Minibinder mutations against an ArsR/SmtB family transcription factor

The binder covers a mostly helical surface of an ArsR/SmtB family transcription factor from Pseudomonadota, where a leucine-rich patch is bordered by arginines and an acidic loop. All structures and binding effects described here are computed predictions, not laboratory measurements.

Target sequence: MENEDAISALGALAQGTRLDTFRLLVRHEPDGLAAGDIVRQLDVPQNTLSAHLGILARAGLVRSARHSRSIIYRVDLDGLRALTLF

Starting binder, 63 residues: SIRRAFRSKVAEVVADVLSDLREAAERASSDEGEETAEEADEFFASLPPEIRREVLRIMAEEA

Backbone model:
């Protein structure tokens, strides 16, 4: 992992709401949560959460999959593991 | 060094994540709980020794 990639990934977790989102998804392994459920549990605006999920996804820390009419987010522990190797 | 500070912060996050996975495993049904516990064990086993040592130190302080 390049220095910039590692710093960027850790930076993705360095904001309170993003860390809360990540840990909430960890607590919901292996099923994950839809964005609406995350919004409800964290009590944050949906557009703010969408931006945070995008940052986390680009950092490799969460992934999504379509399940029926919903998009379900799960943590990607391979992303966190990559940080441990830096 | 910057790398040491980075690894210390990462270990804090990892310790929290392992605690969260353990809690999730306890809440889940028998099969899902076993799978989540295995995920936590595999993740812990995959850690570099320096990170694992720091994680264990943090977890011992939280006990």
């Amino acid at each position: 992992m390049e220095n910039e990639d590692a710093i960027s990934a850790l930076g993705a977790l360095a904001q309170g709401t993003r860390l809360d989102t990540f840990r909430l998804l960890v607590r919901h392994e292996p099923d994950g949560l839809a964005a609406g459920d995350i919004v409800r549990q964290l009590d944050v605006p949906q557009n703010t959460l969408s931006a945070h999920l995008g940052i986390l996804a680009r950092a490799g820390l969460v992934r999504s999959a379509r399940h029926s009419r919903s998009i379900i987010y799960r943590v990607d522990l391979d992303g966190l593991r990559a940080l441990t190797l830096f | 060094s910057i790398r040491r500070a980075f690894r210390s912060k990462v270990a804090e996050v990892v310790a929290d994540v392992l605690s969260d996975l353990r809690e999730a495993a306890e809440r889940a049904s028998s099969d899902e709980g076993e799978e989540t516990a295995e995920e936590a064990d595999e993740f812990f086993a995959s850690l570099p020794p320096e990170i694992r040592r720091e994680v264990l130190r943090i977890m011992a302080e939280e006990a």

The binder's first helix runs across target residues including Leu10, Leu83, Leu80, Val26 and Arg23. Its second helix and the following loop meet the target's Leu77, Arg81 and Thr84. Every mutation is in the binder, and each candidate is built on and compared with the incumbent, the best design so far.

In this binder, mutating glutamate 35 to arginine and glutamate 39 to lysine boosts predicted binding. Both lie in the second helix, where position 35 has no steady target contact before or after. Lys39 rests on the target's Leu77 as Glu39 did, but no longer puts a negative charge beside target Glu29. That relief may outweigh its own closeness to target Arg74, though neither mutation is tested alone. Both are carried forward.

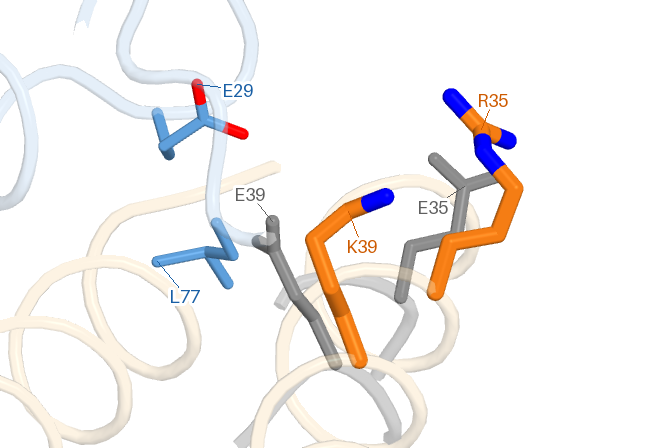
Glutamate 39 to lysine and glutamate 35 to arginine, with old side chains gray, new ones orange, and target Glu29 and Leu77 blue. Each close-up shows one of several predicted models, with close polar atoms joined by dashes; some don't hold up in repeat predictions, and the text doesn't count them.

Were the binder to take on glutamate 32 to lysine, the expected result would be about the same binding. This second-helix position stays against target Pro30, and a like-charge pairing with target Asp31 becomes a salt bridge. Water may screen these charges enough that the reversal matters little. The incumbent stays.

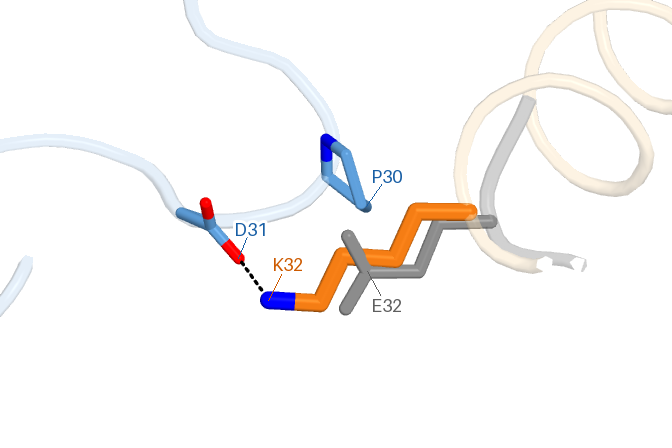
Glutamate 32 to lysine, beside target Pro30 and Asp31.

Following threonine 36 to asparagine and phenylalanine 43 to glutamate, the binder is predicted to bind more weakly. In the second helix, Asn36 gains a hydrogen bond to the backbone of target Glu29. Phe43 lies against target Leu77, Leu80 and Arg81, whereas Glu43 keeps Leu77 and forms a salt bridge with Arg81 but leaves Leu80. Lost hydrophobic cover is the likely cost, although the two effects cannot be separated. Neither is kept.

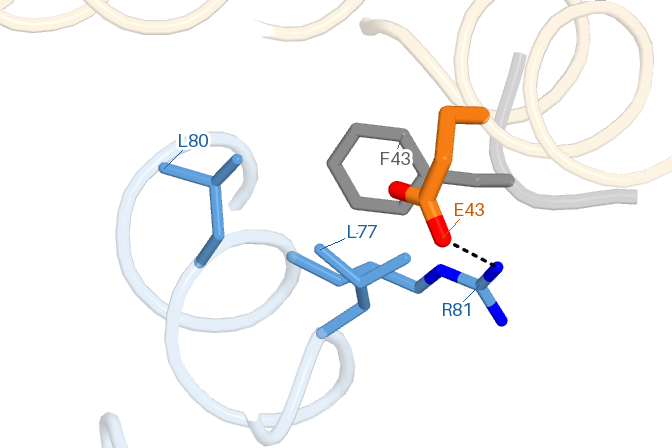
Phenylalanine 43 to glutamate, with target Leu77, Leu80 and Arg81.

Phenylalanine 6 to leucine yields a binder modelled to grip the target about as firmly as the incumbent. The smaller side chain, early in the first helix, still reaches target Leu10 and Phe86 but not Leu83, and binder Val14 loses target Leu80. Leucine apparently supplies enough nonpolar surface, but with no gain, Phe6 remains.

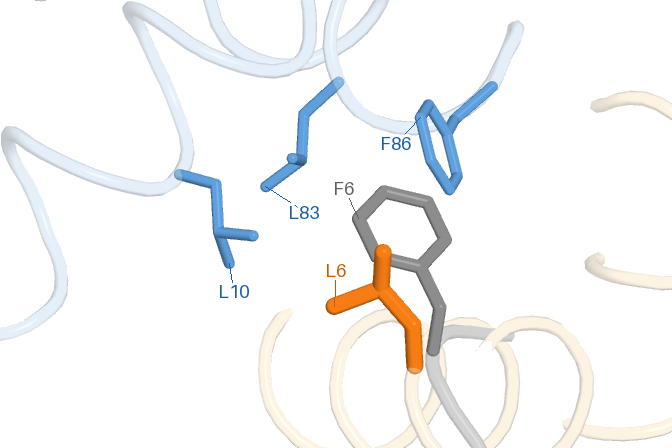
Phenylalanine 6 to leucine, among target Leu10, Leu83 and Phe86.

Combining phenylalanine 6 to leucine with glutamate 32 to aspartate leaves predicted binding essentially unaltered. Leu6 behaves as before. Asp32 is shorter than glutamate but still touches target Pro30 and holds a negative charge near target Asp31, so the chemistry there hardly changes. The incumbent stands.

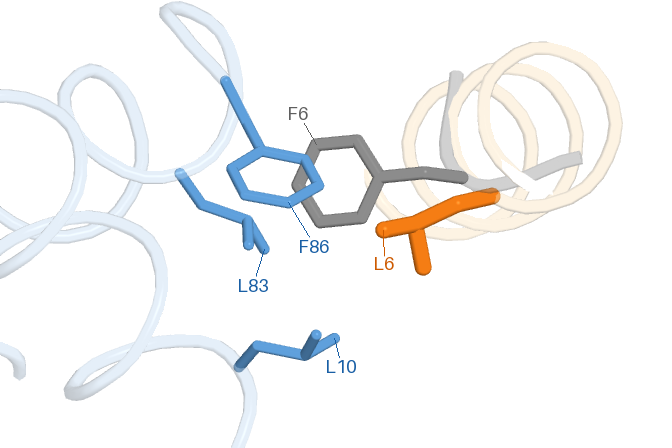
Phenylalanine 6 to leucine in this candidate, with target Leu10, Leu83 and Phe86.

Were the binder to take on arginine 7 to asparagine, the result would be an improvement in computed binding. Neither residue at this first-helix position makes lasting contact with the target, so the contacts do not explain the gain. This candidate becomes the incumbent.

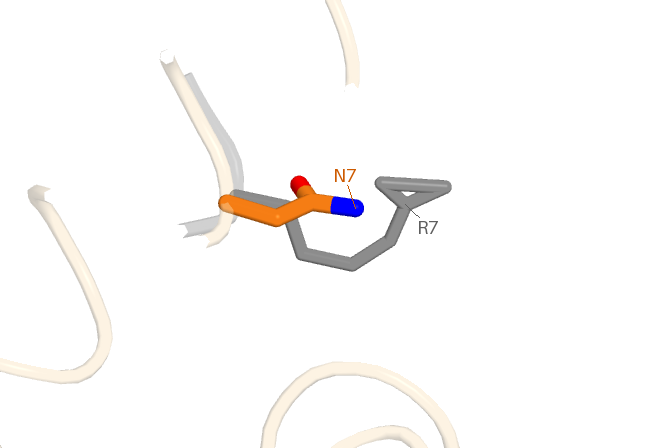
Arginine 7 to asparagine, with no target residue near enough to draw.

After mutation of phenylalanine 6 to proline and glutamate 42 to aspartate, the binder is expected to bind far more weakly. Position 6 gives up target Leu10, Leu83 and Phe86 altogether, and binder Val14 loses target Leu80. Position 42, in the second helix, engages the target in neither form. Proline is the likelier culprit, since it removes packing that leucine largely preserves and can distort a helix. The pair is discarded.

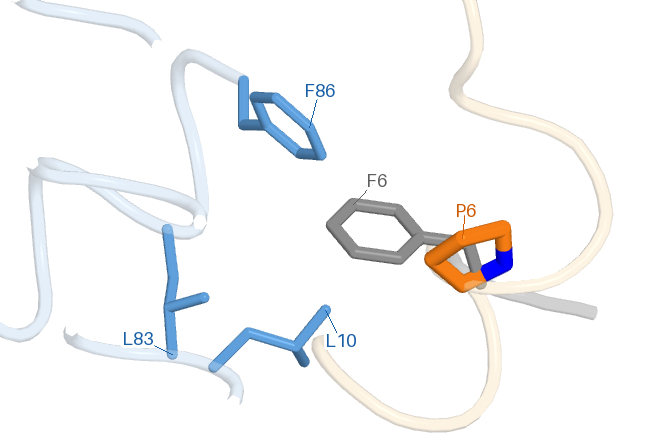
Phenylalanine 6 to proline, with target Leu10, Leu83 and Phe86.

Alanine 24 to glutamine with serine 46 to valine yields a binder predicted to hold the target less firmly than the incumbent. Gln24 replaces alanine's packing against target Arg27 with a hydrogen bond. Ser46 hydrogen bonds to target Arg81, while Val46 does so through its backbone and also meets target Leu77. The pose shifts, adding contacts near the binder's N terminus but parting binder Leu21 from target Glu29, and binder Arg27 from the backbone of target Arg27. The added bulk may not fit the earlier pose, and neither mutation is kept.

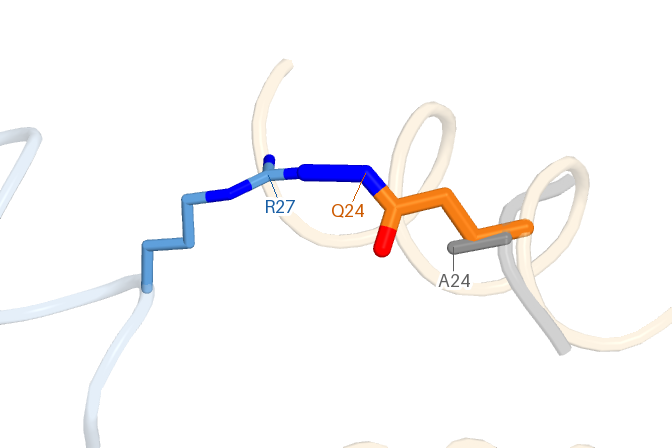
Alanine 24 to glutamine near target Arg27, with the old binder overlaid on the new pose.

In this binder, threonine 36 to isoleucine reduces modelled binding. Threonine only grazes target Glu29 and Pro30, while isoleucine settles against Pro30. Binder Asp20 gains contacts with target Arg23 and Arg27, but binder Arg27 loses its hydrogen bond and binder Phe43 leaves target Leu77. Those losses may outweigh the gains, and Thr36 stays.

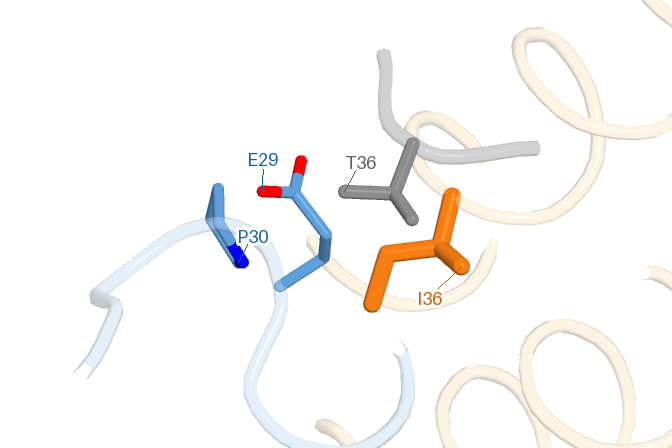
Threonine 36 to isoleucine, beside target Glu29 and Pro30.

Were the binder to adopt valine 13 to isoleucine and alanine 63 to glutamine, predicted binding would improve. Position 13, in the first helix, only brushes target Leu19 and Leu80 in either form, and the terminal position 63 has no steady contact. A little more hydrocarbon near two leucines could help, but the contacts show no clear cause and neither mutation is isolated. Both join the incumbent.

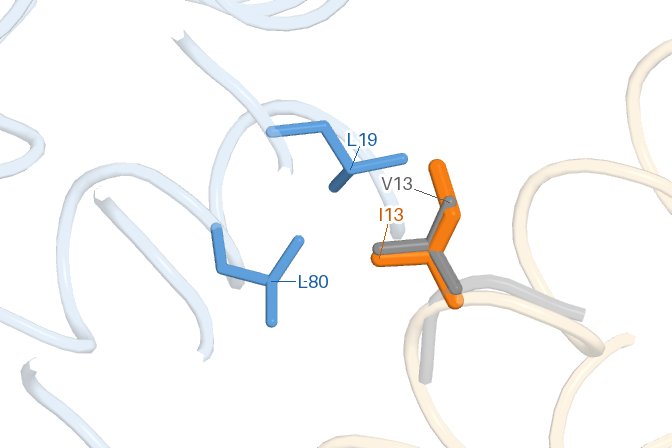
Valine 13 to isoleucine, with target Leu19 and Leu80.

Following lysine 9 to alanine and glutamate 32 to lysine, the binder is computed to bind about as strongly as before. Lys9, in the first helix, has no stable contact to lose, and alanine adds none. Lys32 again pairs with target Asp31 without evident benefit. The incumbent is unchanged.

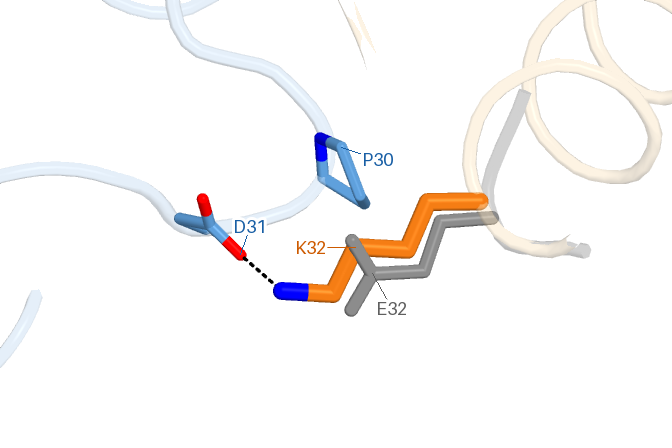
Glutamate 32 to lysine in this candidate, with target Pro30 and Asp31.

Isoleucine 51 to lysine yields a binder with a weaker predicted grip than the incumbent. Both residues merely skim target Thr84 from the third helix, so the contacts offer no explanation. A charge in place of a hydrophobic side chain might disturb the binder's own packing. Ile51 is retained.

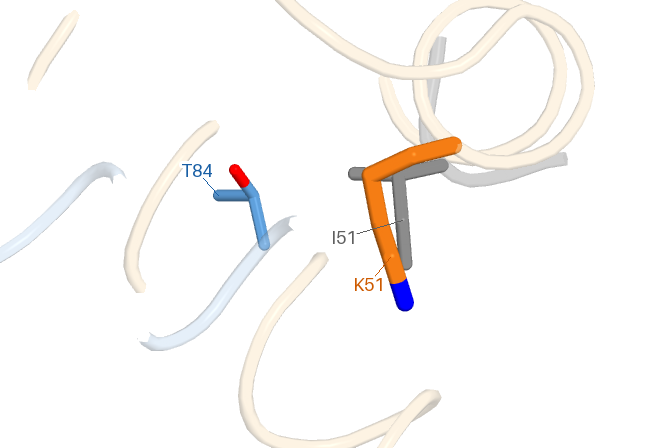
Isoleucine 51 to lysine, near target Thr84.

In this binder, proline 48 to phenylalanine greatly reduces predicted binding. Pro48, in the loop after the second helix, sits against target Thr84 and Leu85. Phenylalanine keeps only Leu85, and binder Val14 loses target Leu80. Proline's compact, rigid ring probably shapes the loop to fit this end of the site. The mutation is dropped.

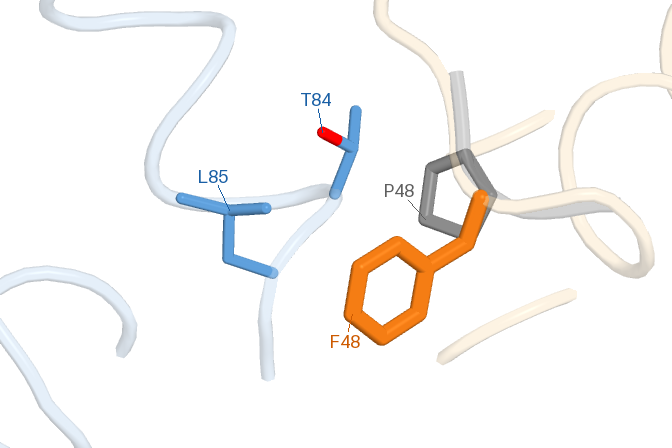
Proline 48 to phenylalanine, with target Thr84 and Leu85.

Were the binder to take on aspartate 20 to phenylalanine, the expected result would be weaker binding. From the first helix, Asp20 forms a salt bridge with target Arg23 and touches target Val26 and Arg27. The ring contacts all three but cannot pair charges, while binder Val17 loses target Phe22 and binder Ala24 loses target Arg27. A small acid seems better suited to these arginines, and Asp20 stays.

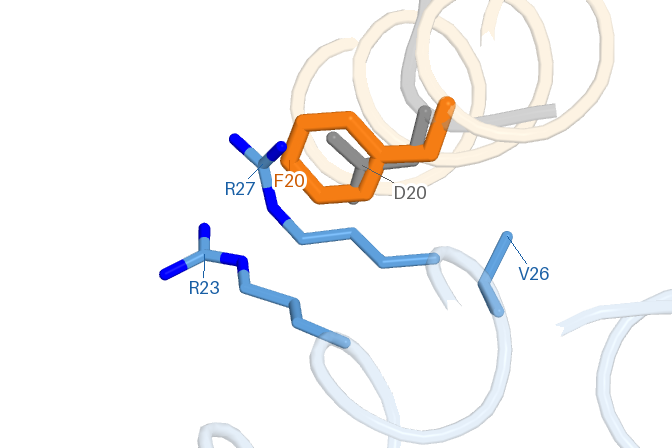
Aspartate 20 to phenylalanine, with target Arg23, Val26 and Arg27.

Following alanine 24 to threonine and isoleucine 51 to lysine, the binder is modelled to bind more weakly. Thr24 trades packing against target Arg27 for a hydrogen bond to its backbone, and Lys51 now rests on target Thr84. The first helix gains some packing, but its Arg3 loses a hydrogen bond to the backbone of target Phe86. Since Lys51 is unfavorable alone, the effect of Thr24 is uncertain. Neither is kept.

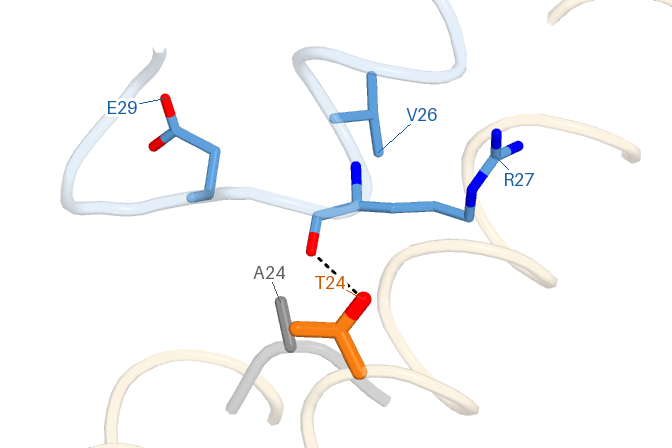
Alanine 24 to threonine, with target Val26, Arg27 and Glu29.

Arginine 27 to alanine yields a binder predicted to grip about as firmly as the incumbent. It removes the hydrogen bond from this first-helix position to the backbone of the target's own Arg27, which suggests that the bond contributes little. The incumbent stays.

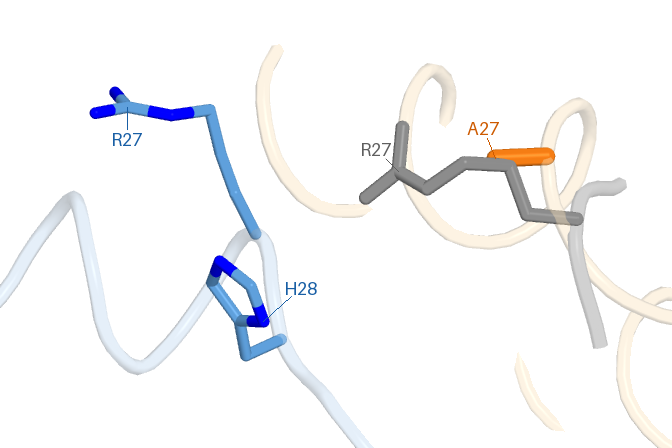
Binder arginine 27 to alanine, beside target Arg27 and His28.

Together, arginine 3 to valine and valine 10 to tyrosine sharply reduce computed binding. Val3 loses the hydrogen bond to target Phe86. Val10 fits against target Leu83 and Thr84, whereas Tyr10 leaves Thr84, reaches target Leu10 and adds a hydrogen bond to the Leu83 backbone. Despite new contacts elsewhere, binder Phe6, Val14 and Val17 lose target Leu83, Leu80 and Val26, respectively. The large ring may wedge the first helix out of place, though Val3 could share the blame. Both are rejected.

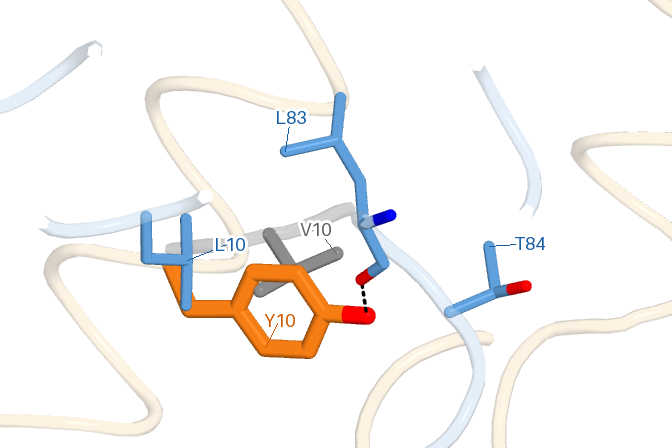
Valine 10 to tyrosine, with target Leu10, Leu83 and Thr84.

Were the binder to take on leucine 47 to isoleucine, predicted binding would hardly change. Either loop residue lies against target Thr84, as suits two hydrophobic side chains of equal size. Leu47 remains.

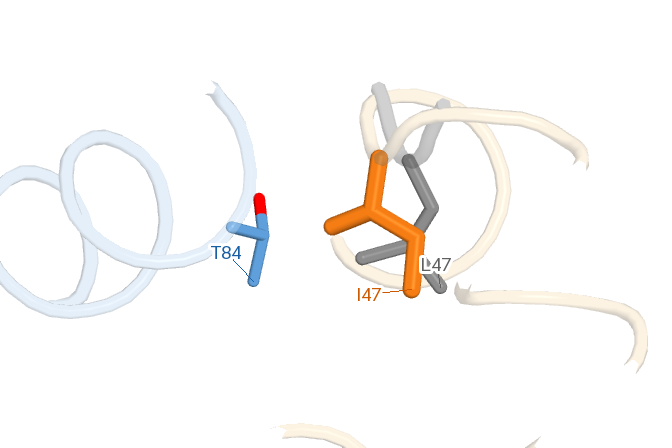
Leucine 47 to isoleucine, beside target Thr84.

The best design carries arginine 7 to asparagine, valine 13 to isoleucine, glutamate 35 to arginine, glutamate 39 to lysine and alanine 63 to glutamine. Its predicted binding is far better than that of the start, and its confidently modelled interface includes a salt bridge from binder Lys39 to target Glu29.

Final binder: SIRRAFNSKVAEIVADVLSDLREAAERASSDEGERTAEKADEFFASLPPEIRREVLRIMAEEQ

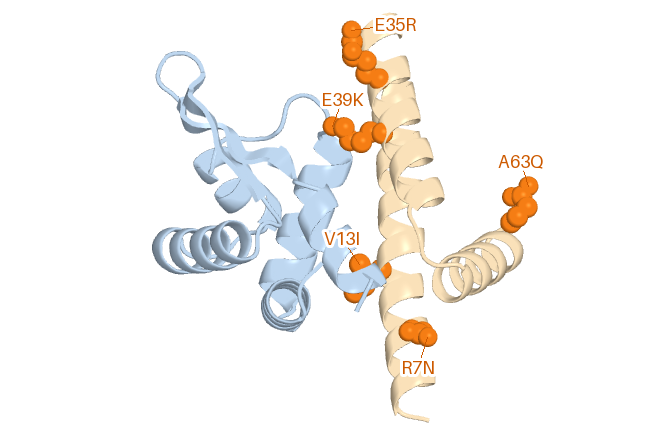
The final complex, with the target pale blue, the binder pale orange and side chains that differ from the start as orange spheres.

Against this target, the predictions favor hydrophobic cover of the leucine-rich patch and its margins by binder Phe6, Val10, Val14, Val17, Leu21 and Phe43. Position 6 accepts phenylalanine or leucine, and position 47 leucine or isoleucine, while Pro48 and Ile51 are best preserved. At the polar edge, they favor aspartate at binder position 20 opposite target Arg23 and, less certainly, a small residue at 24 and lysine at 39 near target Glu29. Asn7 and the pairing of Ile13 with Gln63 also help, without a clear explanation in the contacts.

The predictions disfavor phenylalanine at binder positions 20 or 48, isoleucine at 36 and lysine at 51. On the evidence of paired mutations only, they also argue against proline at 6, tyrosine at 10 and glutamate at 43. Extra salt bridges or hydrogen bonds at the rim offer little predicted benefit by themselves, and do not appear to repay a loss of hydrophobic fit.